Interviewer: What surface does this antibody Fv cover?

Designer: It lies across several strands and adjoining loops of a DUF2141 domain-containing protein from a marine sediment metagenome. The surface mixes charged and polar side chains with hydrophobic ones.

Interviewer: The target sequence is: MSRWLLIALVGLLGWVPPAPSVSLRVQPRIAFVPVVWIVSVRVPPHPENRYLVIGYRMDGEDGWTTVSSMTLDGENERESPLGPRGREIRQTRPGSYTMLAQVKNGLGAVTAQDKARLRVLKWGG

And the starting design is: VH: QVQLVQSGAEVKKPGASVKVSCETSGYTFTDYDISWVRQAPGHGLEWMGWINPYSGNTNYAQKLQGRVTMTTDTSTSTAYMELRSLRSDDTAVYYCARDFDFDLDEYYWGQGTLVTVSS VL: DIQMTQSPSSVSASVGDRVTITCRASQGIIHNLAWFQHKPGKAPKLLIYAAFIRASGVPSRFSGSGSGTDFTLTISSLQPEDFATYYCQQQYGQTYTFGQGTRLEIK

How should I read the results?

Designer: Structures and outcomes alike come from computation, not measurement. H: and L: mark the binder's heavy and light chains, each numbered sequentially, and target residues have no prefix. Each mutant is compared with the baseline, the best design so far.

Interviewer: True or false: H:Y54R makes the antibody a weaker binder.

Designer: True, it is predicted to be much weaker. H:Y54, in CDR-H2, rests against Q113, D114 and K115 and hydrogen-bonds to Q113. The mutant has no reliable pose, but arginine plausibly sacrifices ring packing while bringing positive charge near K115.

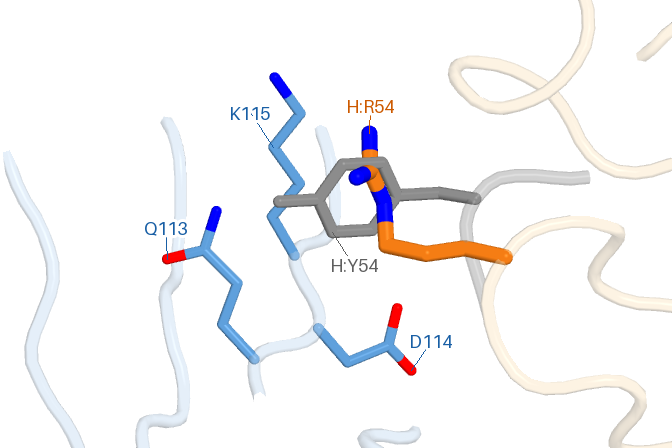
H:Y54R is shown with the old side chain gray, the new one orange, and target Q113, D114 and K115 blue. Dashes in these pictures mark polar contacts in a single prediction; the text follows the consensus of the predictions, so the two can differ.

Interviewer: Should H:F102D go into the next round?

Designer: No, it seems to undermine modelled binding severely. This CDR-H3 phenylalanine lies against I30, R117, L118 and R119, with a backbone hydrogen bond to R119. Aspartate's contacts are uncertain, but the site apparently needs nonpolar bulk despite its arginines.

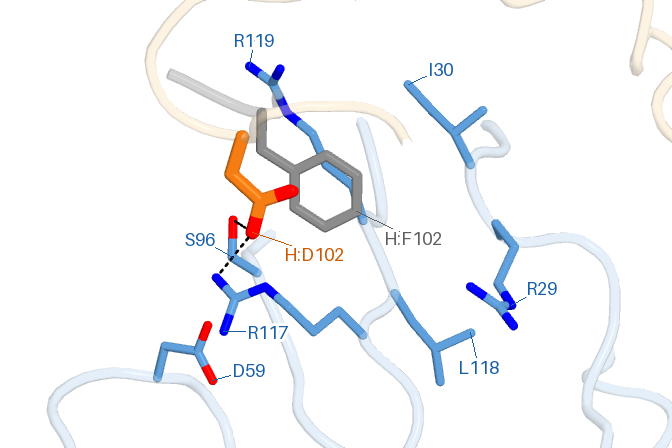
H:F102D is shown with target I30, R117, L118 and R119.

Interviewer: What's the verdict on H:D99P?

Designer: Unfavourable, with far weaker predicted binding. H:D99, in CDR-H3, only grazes R29, and the mutant cannot be placed confidently, so contacts explain little. Proline might distort the loop.

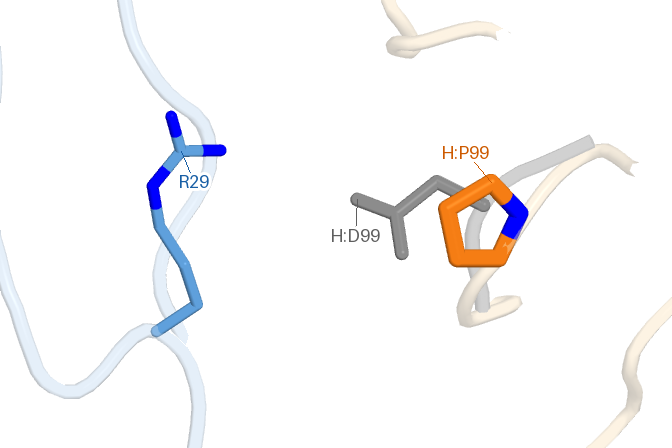
H:D99P is shown with target R29.

Interviewer: True or false: H:S55N weakens binding.

Designer: True, and the predicted loss is large. The CDR-H2 serine sits against D114 and hydrogen-bonds to it. No dependable pose emerges for asparagine, which may be too big for that spot.

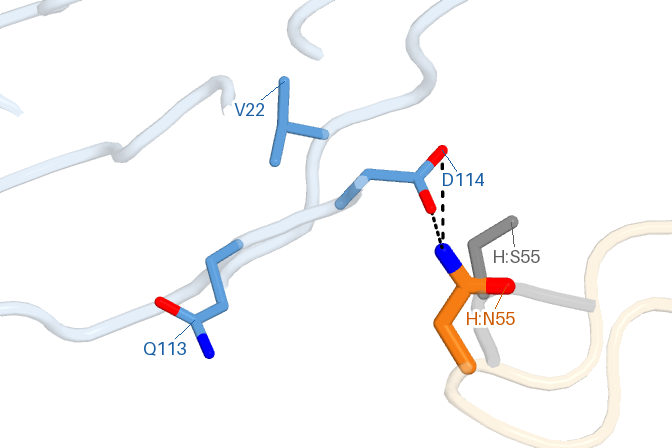
H:S55N is shown with target V22, Q113 and D114.

Interviewer: Should H:D99E be carried forward?

Designer: No, computed binding falls, though less than with proline. Glutamate keeps the charge near R29, so its extra length may be the problem, but its placement is uncertain.

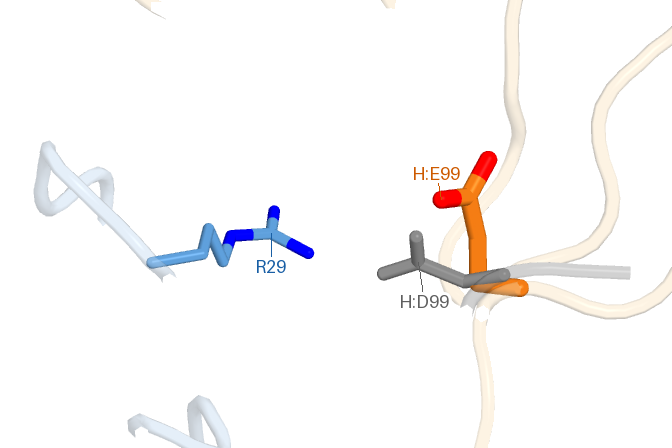
H:D99E is shown with target R29.

Interviewer: What's the verdict on H:Y54W?

Designer: Neutral. Predicted binding barely shifts, so the baseline stays. Tryptophan loses the Q113 hydrogen bond, still covers Q113, D114 and K115, and also reaches L100. That suggests another aromatic ring can do tyrosine's job.

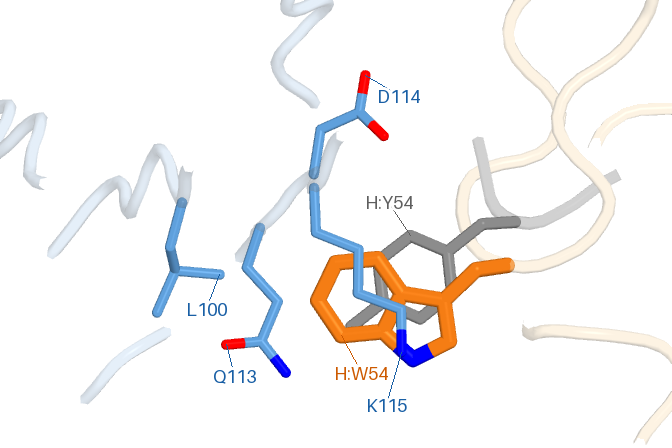
H:Y54W is shown with target L100, Q113, D114 and K115.

Interviewer: True or false: H:N59R makes a weaker binder.

Designer: True, much weaker in the prediction. H:N59, in CDR-H2, hydrogen-bonds to R25. An arginine there could repel R25, though there is no trustworthy pose to confirm it.

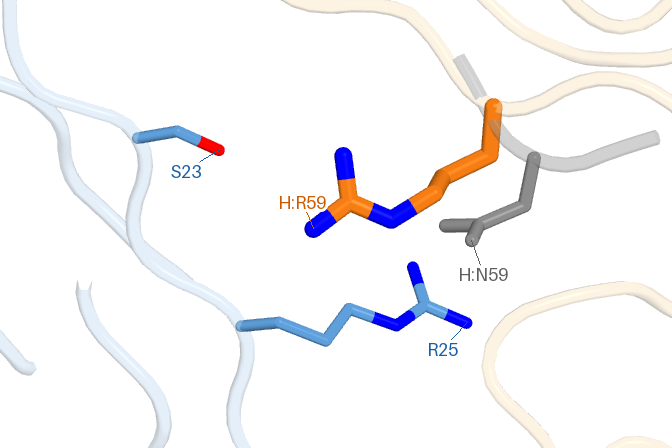
H:N59R is shown with target S23 and R25.

Interviewer: Should H:D99N go into the next round?

Designer: No, expected binding drops sharply and the pose is unresolved. Asparagine keeps aspartate's size without its charge. Alongside glutamate and proline, it suggests that both charge and shape matter, more than the faint R29 contact implies.

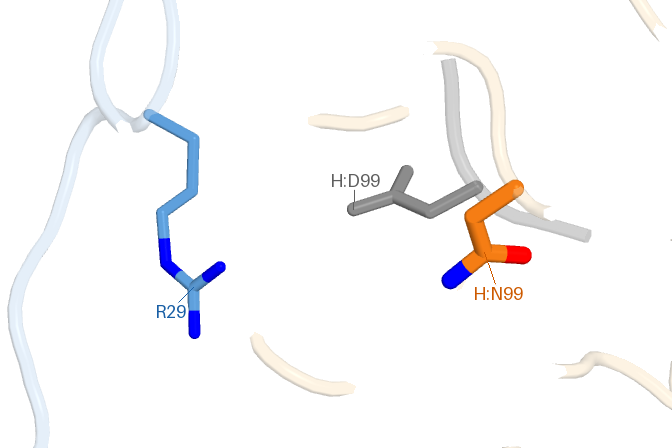
H:D99N is shown with target R29.

Interviewer: What's the verdict on H:Y32K?

Designer: Unfavourable, with a large predicted loss. This CDR-H1 tyrosine leans on R117 and hydrogen-bonds to it. Lysine's contacts are unknown, but it removes the ring and probably sets like charges side by side.

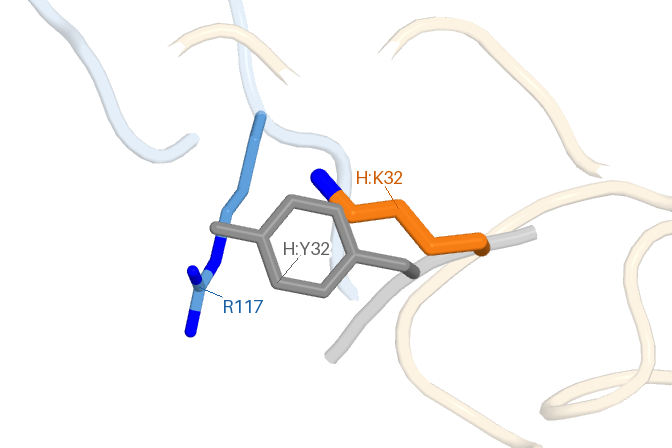
H:Y32K is shown with target R117.

Interviewer: True or false: L:Y96A weakens binding.

Designer: True, modelled binding is far weaker, with no convincing pose. The CDR-L3 tyrosine only brushes Q27 and R29, which hardly explains that. Its ring may support the neighbouring loops.

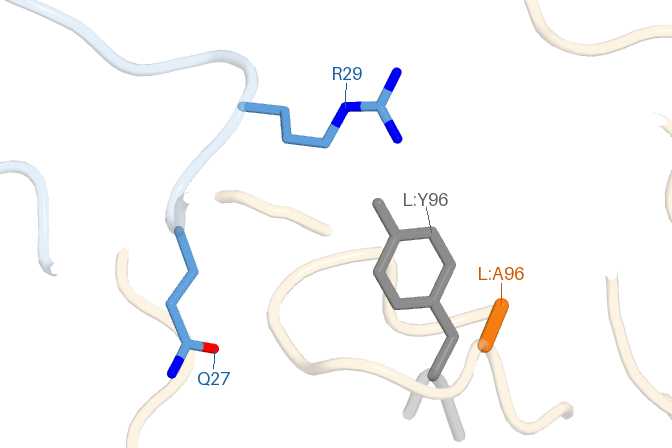
L:Y96A is shown with target Q27 and R29.

Interviewer: Should L:H31V be carried forward?

Designer: No, it is predicted to hurt binding badly. The CDR-L1 histidine nestles against F32 and W123. The mutant's geometry is uncertain, but a small, branched valine probably fits those aromatics less well than a flat ring does.

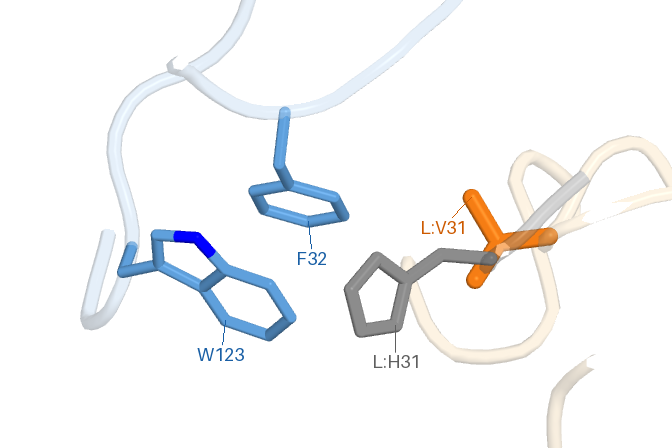
L:H31V is shown with target F32 and W123.

Interviewer: What's the verdict on H:Y54F?

Designer: Favourable: predicted binding improves, and this mutant becomes the baseline. Phenylalanine gives up the Q113 hydrogen bond while staying against Q113, D114 and K115. Given the arginine and tryptophan results, the ring seems to be what counts, although the contacts don't show why losing the hydroxyl helps.

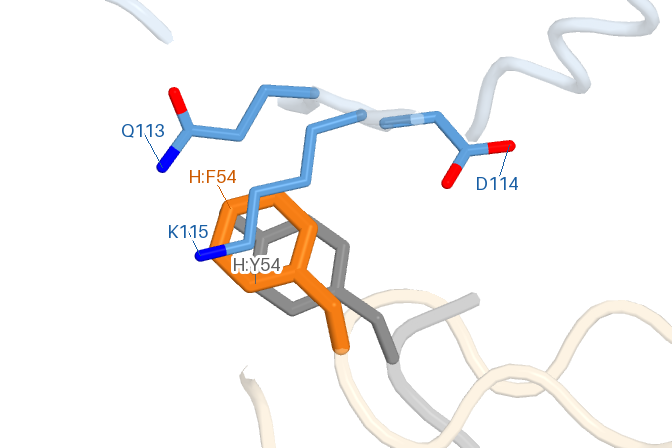
H:Y54F is shown with target Q113, D114 and K115.

Interviewer: True or false: adding H:S55F weakens that baseline.

Designer: True, by a wide computed margin, and the complex cannot be modelled confidently. Phenylalanine cannot supply serine's side-chain hydrogen bond to D114. Since asparagine also fares badly, a small hydrogen-bonding residue seems best suited here.

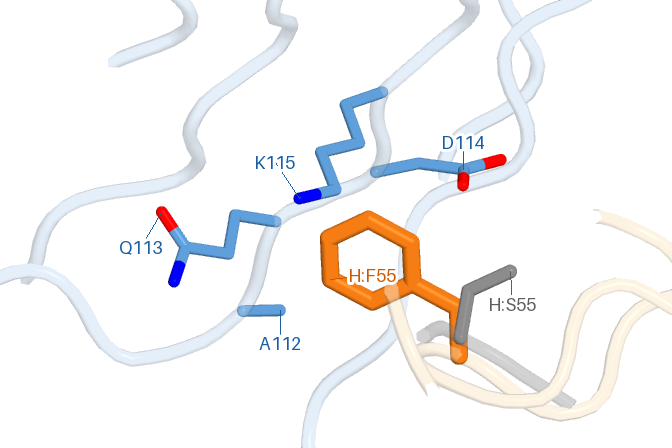
H:S55F is laid onto the earlier design's pose, with target A112, Q113, D114 and K115.

Interviewer: Should H:N57K go into the next round?

Designer: No, predicted binding suffers greatly. H:N57, in CDR-H2, touches S23 and hydrogen-bonds to D114 and the V22 backbone. Lysine could in principle pair with D114, but no reliable pose emerges, and it may be too long to replace the amide's bridging role.

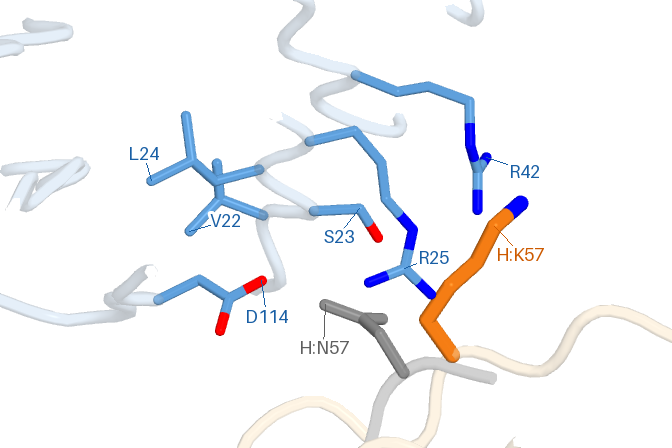
H:N57K is shown with target V22, S23, R25 and D114.

Interviewer: What's the verdict on H:F102W?

Designer: Favourable: predicted binding improves greatly, and it joins H:Y54F in the baseline. Tryptophan keeps the packing on I30, R117, L118 and R119, though the backbone hydrogen bond to R119 goes. Elsewhere, H:D99 gains a salt bridge with R117, H:F54 reaches L100, and H:F100 trades its I30 contact for a backbone hydrogen bond to R117. The broader ring may fill the site better and reseat the loop.

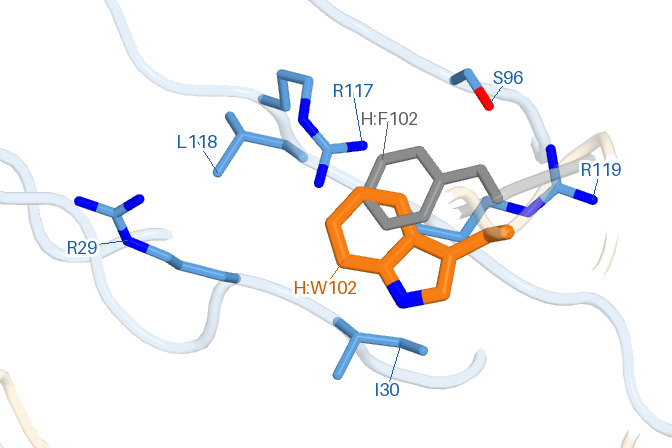
H:F102W is shown with target I30, R117, L118 and R119.

Interviewer: True or false: H:D33L makes a weaker binder.

Designer: False, it is predicted to be stronger, and the replacement is kept. This CDR-H1 position loses its salt bridge with R29, and leucine makes no lasting target contact. However, H:D99 now pairs with R29, H:W102 gains the backbone hydrogen bond to R119, and L:I30 meets P28. Meanwhile L:Y49 leaves target I30, and L:A50 and L:I53 leave F32. The benefit looks indirect, perhaps from freeing R29 to engage H:D99.

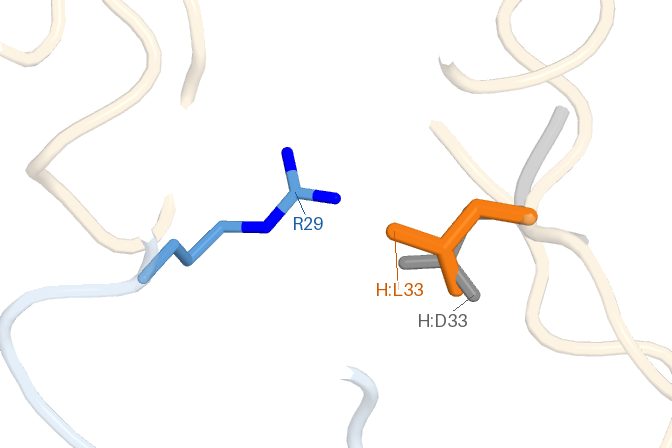
H:D33L is shown with target R29.

Interviewer: Should H:D103P be carried forward?

Designer: No, modelled binding is far worse. In the baseline, this CDR-H3 aspartate forms a salt bridge with R119, which proline scarcely reaches. H:D99 and H:F100 also lose their bonds to R117, and H:W102 leaves I30 as H:F100 returns to it. Proline probably reshapes the loop as well as removing a useful charge.

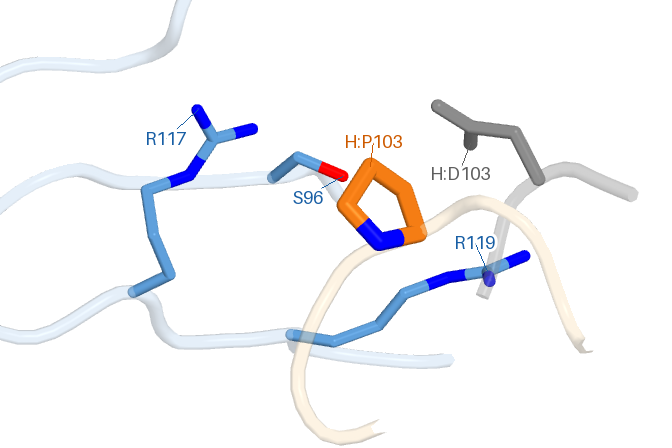
H:D103P is shown with the old binder laid onto the new pose, beside target S96, R117 and R119.

Interviewer: Which design comes out best overall?

Designer: The one carrying H:D33L/H:Y54F/H:F102W. It is predicted to bind far better than the starting design, and its interface is modelled with confidence.

Its sequence is: VH: QVQLVQSGAEVKKPGASVKVSCETSGYTFTDYLISWVRQAPGHGLEWMGWINPFSGNTNYAQKLQGRVTMTTDTSTSTAYMELRSLRSDDTAVYYCARDFDWDLDEYYWGQGTLVTVSS VL: DIQMTQSPSSVSASVGDRVTITCRASQGIIHNLAWFQHKPGKAPKLLIYAAFIRASGVPSRFSGSGSGTDFTLTISSLQPEDFATYYCQQQYGQTYTFGQGTRLEIK

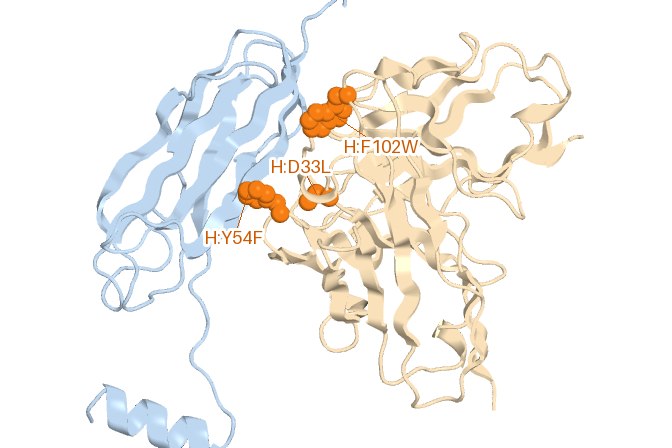
The final complex shows the target pale blue, the binder pale orange, and the side chains changed by H:D33L/H:Y54F/H:F102W as orange spheres.

Interviewer: So what does this target want from a binder?

Designer: The predictions favour a CDR-H3 that combines a large aromatic with acids. H:W102 covers I30 and R117 through R119, H:D99 pairs with R29 and R117, and H:D103 pairs with R119. Not every salt bridge is worth keeping, though, since H:L33 does better than the original aspartate.

In CDR-H2, they favour a ring over Q113 through K115, with H:F54 the best of those tried, and compact polar residues, H:N52, H:S55 and H:N57, hydrogen-bonding to D114. They also favour keeping H:Y32 against R117, L:H31 against F32 and W123, and L:Y96, which hydrogen-bonds to R29 in the final model.

They argue against adding positive charge opposite this arginine-rich face, removing interface rings, enlarging H:S55, making even conservative changes to H:D99, or putting proline in place of either of those CDR-H3 aspartates.